Engineer: The target is a cyclic nucleotide-binding domain-containing protein from Chromatiaceae.

Its sequence: MFIEYVQGLLSSPRLCEGVAWARRGFNPADTLIAEGSRGESLFIVEEGRLAVLGWAQLQNQPGMEVLLTELSVGDVFGESSLVDDCPSLATIRALTPGSVLEINGAMLTVYLDDHPQQGYLFFKELLAAELANLARANRGVLELSTIGVRLRGLRGYP

The starting minibinder: MEFTEEEVEELVEEVEDFIENGEEDPEDYRRAKHLVSRLIKLKKYANEVLEFAKLIEKELEEE

A model of the two together, with the target as the first chain:
Amino acid sequence: MFIEYVQGLLSSPRLCEGVAWARRGFNPADTLIAEGSRGESLFIVEEGRLAVLGWAQLQNQPGMEVLLTELSVGDVFGESSLVDDCPSLATIRALTPGSVLEINGAMLTVYLDDHPQQGYLFFKELLAAELANLARANRGVLELSTIGVRLRGLRGYP
Amino acid sequence: MEFTEEEVEELVEEVEDFIENGEEDPEDYRRAKHLVSRLIKLKKYANEVLEFAKLIEKELEEE
Repeated sequence: MFIEYVQGLLSSPRLCEGVAWARRGFNPADTLIAEGSRGESLFIVEEGRLAVLGWAQLQNQPGMEVLLTELSVGDVFGESSLVDDCPSLATIRALTPGSVLEINGAMLTVYLDDHPQQGYLFFKELLAAELANLARANRGVLELSTIGVRLRGLRGYP
Repeated sequence: MEFTEEEVEELVEEVEDFIENGEEDPEDYRRAKHLVSRLIKLKKYANEVLEFAKLIEKELEEE
């Protein structure tokens, strides 16, 4: 599982706890990431559940917060911290008490650049996790991208 | 940004091929980083589509 791989990676003395990463607790309604912010951290859920929230607005109407998906143990968020000039994609807000591993994206990238075999394995696992999350959260994305936004709602399948 | 159905399929296939056939070397490490960047862009687009779809569903329920 991706979280077990990352926990093994974080055992390296080159990735110092309290400097490169930390365990962070959260309580319901805590906002861990605000959409559009330039967060510095990648997060992995150790315990609890969190909401991934978007903002939907049509011209001349009040906007509304929308639930895009939920995150649970082993899920990753804040991955935009690994990409230059990439603001956070959504707001992440805790639904329950829990904890995350918070990892500094820049320090992780420097470490992985110096250890490209580990970097390869890390990004391979990350890609697999992100593809699975994308498929789960946006079941119709492939089908809807050519239809246009006004014809049918995006629907997730189990 | 927008993605066509073909562009989505191509990126997904590229990621799947990398997962299945990639190698532990510096070239594939750099390729993996590039694929993550592209997948994050797709995720942003997919979120925008989902946001709009949920707004439309709510409007239909109110009518």

Analyst: All structures and binding outcomes here are computed predictions, not experimental measurements.

Engineer: In the first round, does mutating the binder's Leu50 to Gly and Glu57 to Lys leave binding unchanged?

Analyst: No, predicted binding goes down, so the starting design stays as the template. Leu50, in the binder's second helix, rests against target Leu68, which glycine hardly reaches. Position 57 has no lasting target contact with either side chain. Lost packing and glycine's tendency to loosen helices are plausible causes, though the two mutations aren't separated.

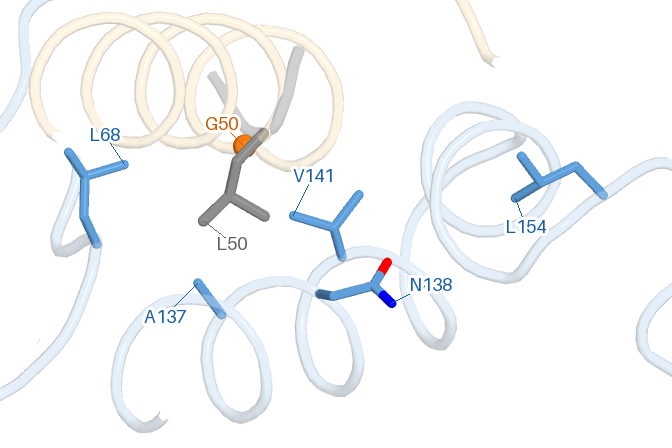
Leu50 to Gly, with the old side chain gray, the new residue orange, and target residues including Leu68, Ala137 and Val141 blue. Each close-up shows one of several predicted models, with close polar atoms joined by dashes; the text counts only contacts that most of the models share.

Engineer: How does Leu50 to Phe rate: helpful, harmful or neutral?

Analyst: Neutral in the prediction, and the template stays. The ring keeps target Leu68 and reaches Val66 and Leu144, while binder Val49 also meets Leu144. There seems to be room for a larger hydrophobic group, but no clear reward.

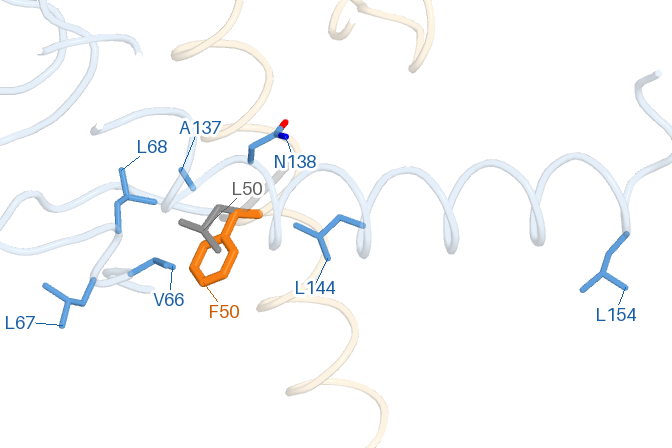
Leu50 to Phe, near target Val66, Leu68 and Leu144.

Engineer: Is Glu24 to Pro predicted to strengthen or weaken binding?

Analyst: It is predicted to strengthen it, and it enters the template. In the loop between the binder's helices, glutamate lies against target Tyr120 and Leu121. Proline meets Gln117 and Tyr120, and binder Pro26 gains contact with target Pro116. Proline restricts the backbone, so it may hold the loop in a shape that suits this surface.

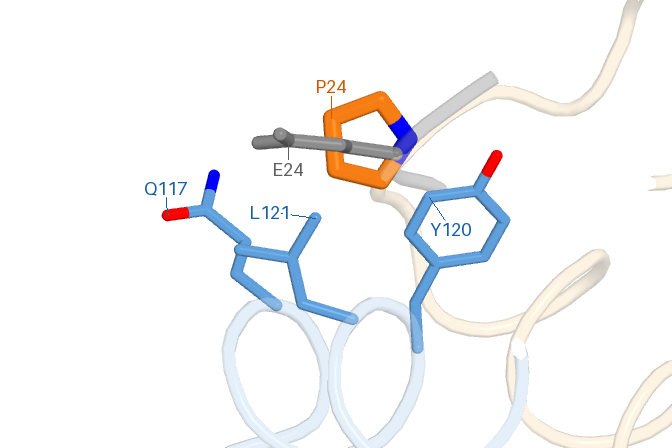
Glu24 to Pro, with target Gln117, Tyr120 and Leu121.

Engineer: Does Pro24 to Met strengthen the binder's hold?

Analyst: No, modelled binding gets much weaker, so proline stays. Methionine keeps target Gln117 and Tyr120 and adds Leu121, but binder Pro26 comes away from target Pro116. This suggests that loop shape matters more than the side chain's reach.

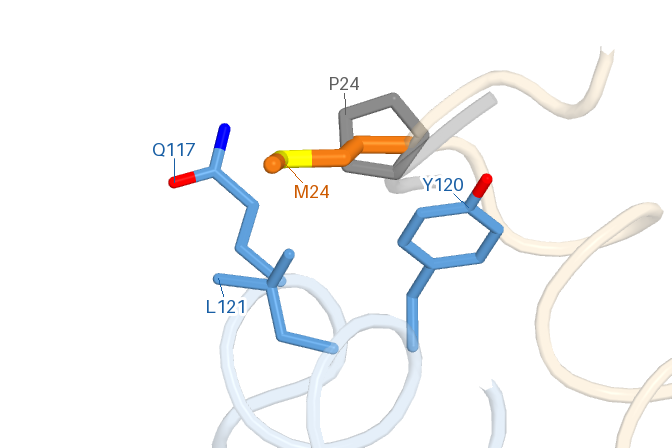
Pro24 to Met, with target Gln117, Tyr120 and Leu121.

Engineer: Is binding lost with Val36 to Phe and Asn47 to Tyr?

Analyst: No, a gain is predicted, and both second-helix mutations join the template. Phe36 keeps valine's contacts with target Phe123, Leu126 and Leu127 and extends to Glu79, Leu82 and Val83. Where asparagine meets only target Leu68, Tyr47 adds Val52, Leu89 and Ala90. Covering more hydrophobic surface may outweigh the loss of hydrogen bonds to target Lys124 and Trp55, but neither ring can take the credit alone.

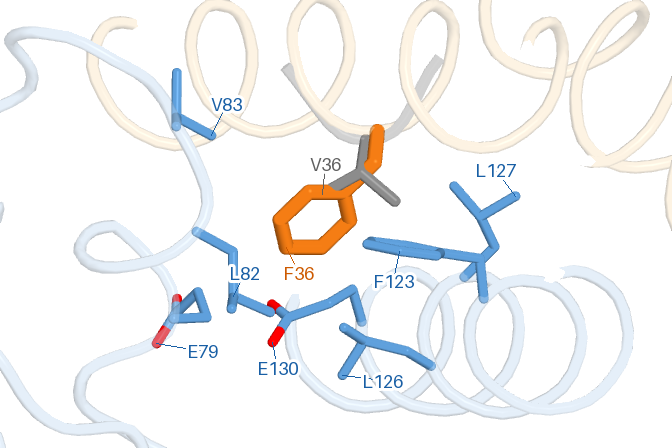
Val36 to Phe, among target Glu79, Leu82, Val83, Phe123, Leu126 and Leu127.

Engineer: Do Leu42 to His and Lys44 to Arg leave binding where it is?

Analyst: No, computed binding falls, and neither is kept. On the second helix, Leu42 sits against target Leu134, which histidine only grazes. Arginine at 44 touches target Leu89 just as lysine does. That makes the more polar residue at 42 the likelier cause, although contacts with target Ile147 also disappear elsewhere.

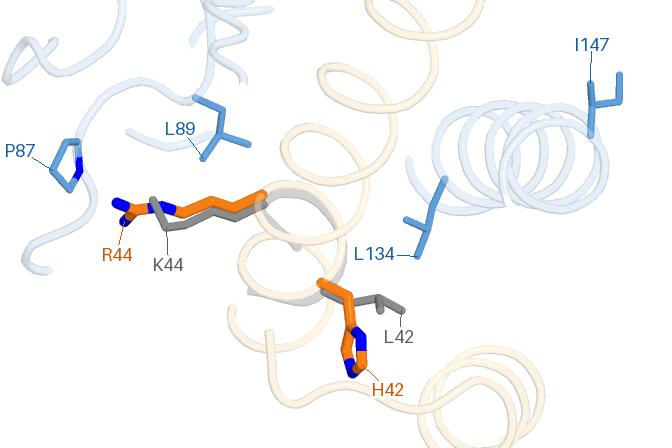
Leu42 to His and Lys44 to Arg, with target Pro87, Leu89, Leu134 and Ile147.

Engineer: Rate Val8 to Gln with Lys43 to Leu: does it help, hurt or do neither?

Analyst: It helps predicted binding, and both go into the template. Lys43, in the second helix, forms salt bridges with target Glu79 and Glu130. Leucine gives those up, keeps target Leu89 and adds Asn133 and Leu134. In the first helix, Gln8 loses valine's contacts with target Ile147 and Arg150 and just brushes Asn138. Salt bridges carry a cost in stripping water from charges, so nonpolar packing may serve better at 43, but that mutation isn't isolated.

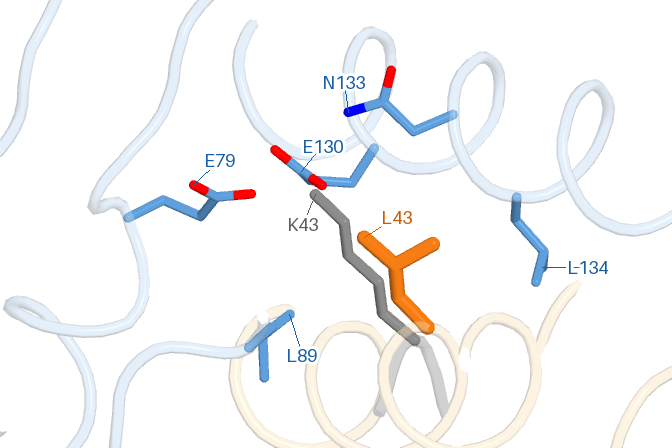
Lys43 to Leu, with target Glu79, Leu89, Glu130, Asn133 and Leu134.

Engineer: Is Glu23 to Val expected to strengthen or weaken binding?

Analyst: Neither; predicted binding stays about the same, and the template keeps glutamate. Either residue at this loop position only skims target Tyr120, which may be why its chemistry matters little.

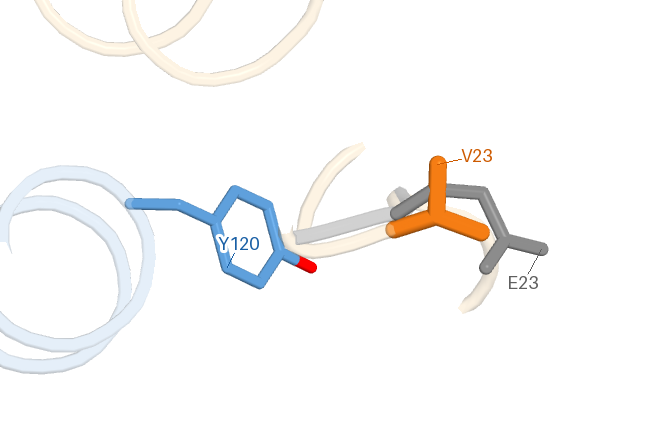
Glu23 to Val, beside target Tyr120.

Engineer: Do Pro24 to Ile and Tyr47 to His tighten the hold on the target?

Analyst: No, the predicted hold is far weaker, and both are dropped. Ile24 keeps target Tyr120 but loses Gln117, and binder Pro26 again leaves target Pro116. Tyr47 touches target Val52, Leu68 and Ala137 in this template, while histidine retains only Leu68. Binder Ile40 and Leu43 also lose target Leu89. Either mutation could contribute, and the loop change echoes the methionine round.

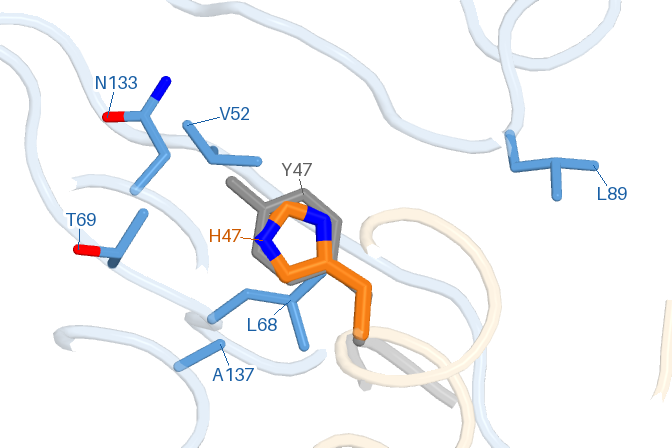
Tyr47 to His, near target Val52, Leu68, Leu89 and Ala137.

Engineer: Is any binding lost with Gly22 to Ala and Leu42 to Tyr?

Analyst: Yes, modelled binding declines sharply, so the template stands. In the loop, Ala22 keeps glycine's backbone hydrogen bond to target Tyr120 and adds packing there. Tyr42 loses most of leucine's contact with target Leu134, as histidine does. The contacts don't readily explain so large a drop. The loop may need a backbone shape that glycine adopts more easily.

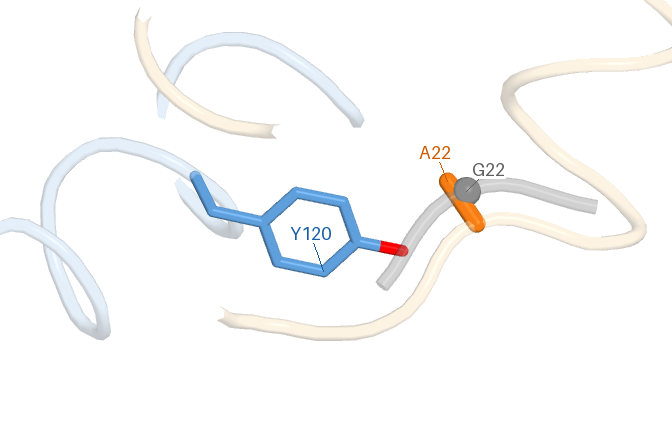
Gly22 to Ala, beside target Tyr120.

Engineer: Is binding unchanged by Phe36 to Val with Ile40 to Val?

Analyst: Yes, essentially unchanged in the prediction, and neither is adopted. Val36 keeps target Phe123, Leu126 and Leu127 but gives up the ring's other contacts. One helical turn along, Val40 keeps target Glu79 and Leu89 and trades Glu130 for Val83. The ring at 36 therefore looks dispensable, at least in this combination.

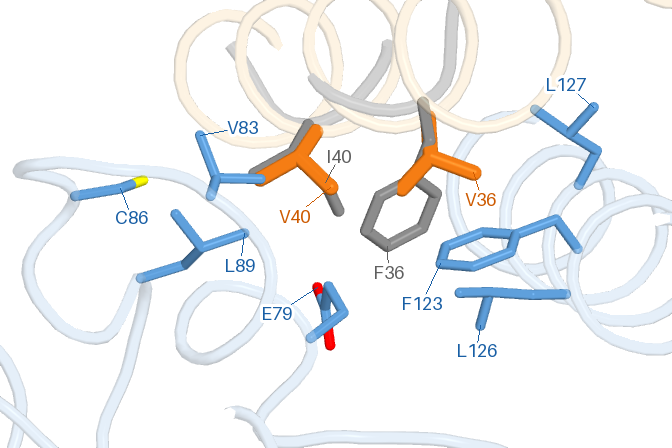
Phe36 to Val and Ile40 to Val, near target Glu79, Val83, Leu89 and Phe123.

Engineer: What about Leu39 to Ile with Leu55 to Val: helpful, harmful or neutral?

Analyst: Neutral, as computed, so the template keeps both second-helix leucines. Position 39 still meets target Leu127, Glu130 and Leu131, and position 55 still meets Ala56, Leu58 and Met64. Both patches appear to accept a similar aliphatic side chain.

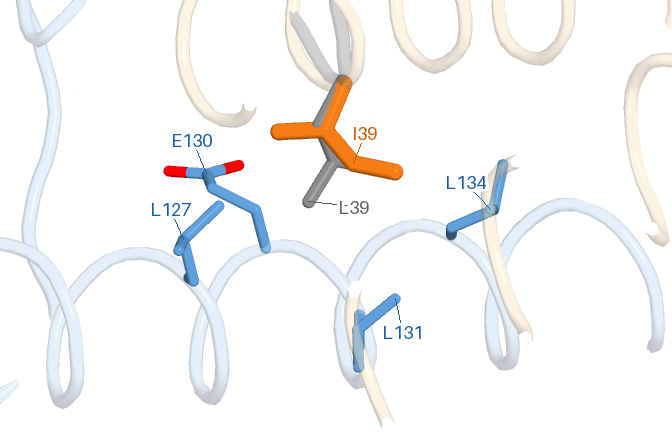
Leu39 to Ile, with target Leu127, Glu130, Leu131 and Leu134.

Engineer: Is the variant with Val15 to Phe and Tyr47 to Trp predicted to bind more strongly or more weakly?

Analyst: It is predicted to bind more weakly and is set aside. In the first helix, Val15 spans target Leu127 and Leu131, whereas phenylalanine meets only Leu131. Trp47 keeps target Val52 and Leu68 and exchanges Ala137 for Leu89 and Ala90, while binder Leu43 loses Leu89. The extra bulk at either site may disturb nearby packing, despite a new salt bridge from binder Lys44 to target Glu35.

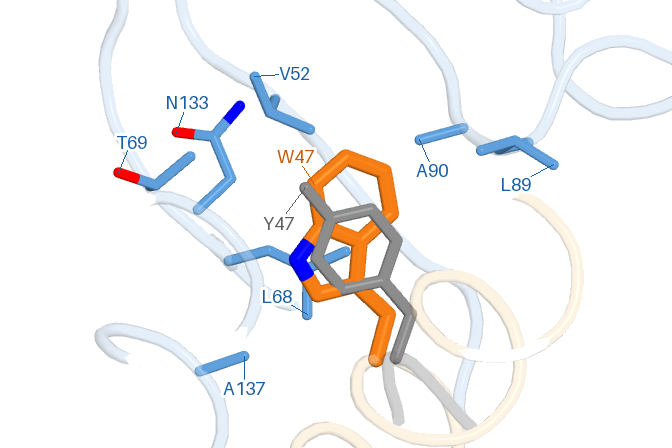
Tyr47 to Trp, near target Val52, Leu68, Leu89, Ala90 and Ala137.

Engineer: Do Phe36 to Glu and Lys54 to Trp strengthen the binder's grip?

Analyst: No, predicted binding stays roughly where it is, as does the template. Glu36 retains packing only with target Phe123 and Leu126 and sits near the like-charged Glu130. Further along the helix, Trp54 keeps lysine's contacts with target Val66 and Leu144 and a hydrogen bond to the Leu67 backbone. The change at 36 looks unfavorable, and the contacts don't clearly explain why the pair is tolerated.

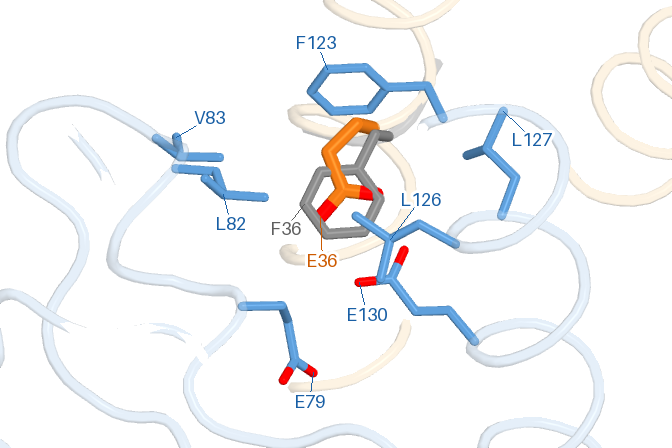
Phe36 to Glu, near target Glu79, Phe123, Leu126 and Glu130.

Engineer: Do Val12 to Thr and Pro24 to His leave binding unchanged?

Analyst: No, modelled binding goes down, and neither is carried forward. Val12, in the first helix, leans on target Leu131, while the more polar threonine only grazes Leu131 and Leu134. His24 keeps target Tyr120 but swaps Gln117 for Leu121. That fits a preference for proline, though poorer packing at 12 may share the blame.

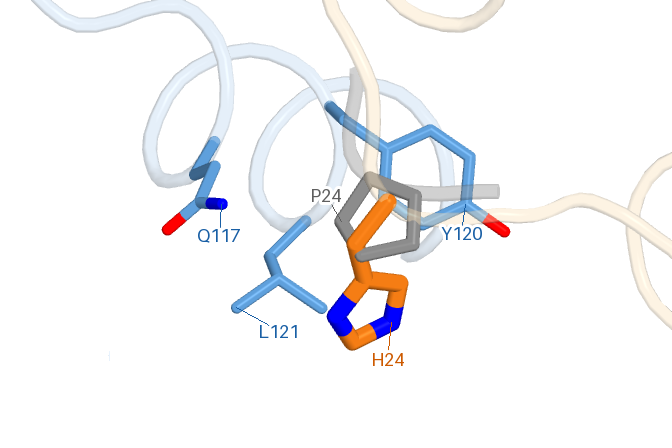
Pro24 to His, with target Gln117, Tyr120 and Leu121.

Engineer: Is binding lost with Glu63 to Asn?

Analyst: No, it is predicted to be preserved, and the template is unchanged. The binder's terminal glutamate forms a salt bridge with target Arg155, while asparagine finds no stable partner. A charge pair at a chain end is often exposed and mobile, so it may contribute little.

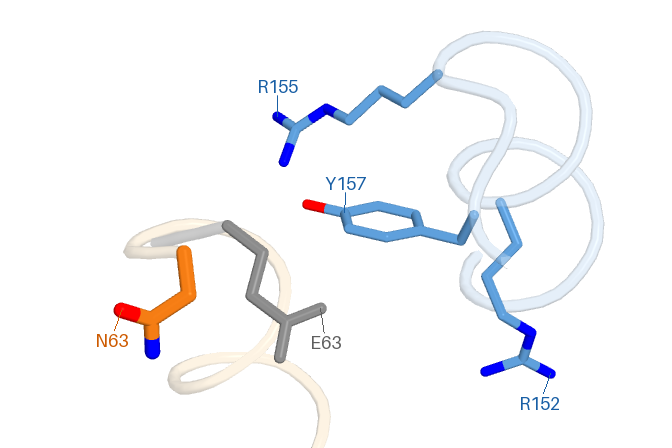
Glu63 to Asn, with target Arg152, Arg155 and Tyr157.

Engineer: Which design comes out best overall?

Analyst: The template from round seven, with Val8 to Gln, Glu24 to Pro, Val36 to Phe, Lys43 to Leu and Asn47 to Tyr. Its predicted binding is far better than the starting design's, and its interface is modelled with confidence.

Its sequence: MEFTEEEQEELVEEVEDFIENGEPDPEDYRRAKHLFSRLIKLLKYAYEVLEFAKLIEKELEEE

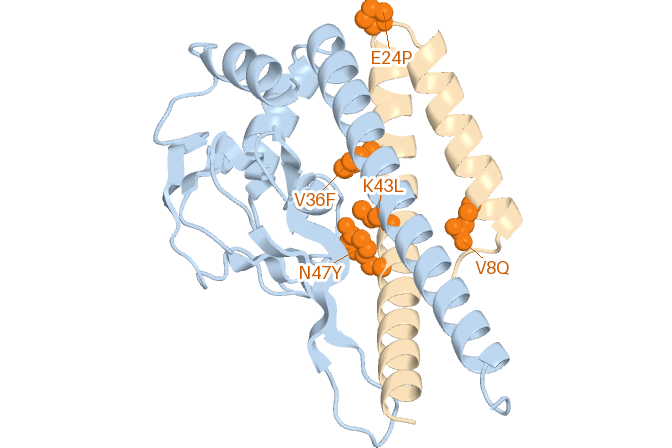
The final complex, with the target pale blue, the binder pale orange, and side chains that differ from the start as orange spheres.

Engineer: What does this target want from a binder?

Analyst: The predictions favor a long, mostly hydrophobic face. Binder Val12, Val15, Ile19, Phe36 and Leu39 cover the target helix around Phe123, Leu127 and Leu131. Binder Leu42 and Leu43 meet target Leu134, while Tyr47 and a leucine or phenylalanine at 50 cover target Leu68. Binder Tyr29 and Lys33 make polar contacts with target Asp113, though no round tests them.

The clearest predicted preference is proline at binder position 24, beside target Gln117 and Tyr120. Paired mutations give less certain support for glycine at 22, valine at 12 and 15, leucine at 42 and 43, and tyrosine at 47. Positions 23, 36, 39, 40, 54, 55 and 63 appear more tolerant.

The predictions argue against replacing Pro24 and, more tentatively, against glycine at 50, polar rings at 42, and histidine or tryptophan at 47. They seem to reward loop shape and well-fitted nonpolar side chains more than extra bulk or salt bridges.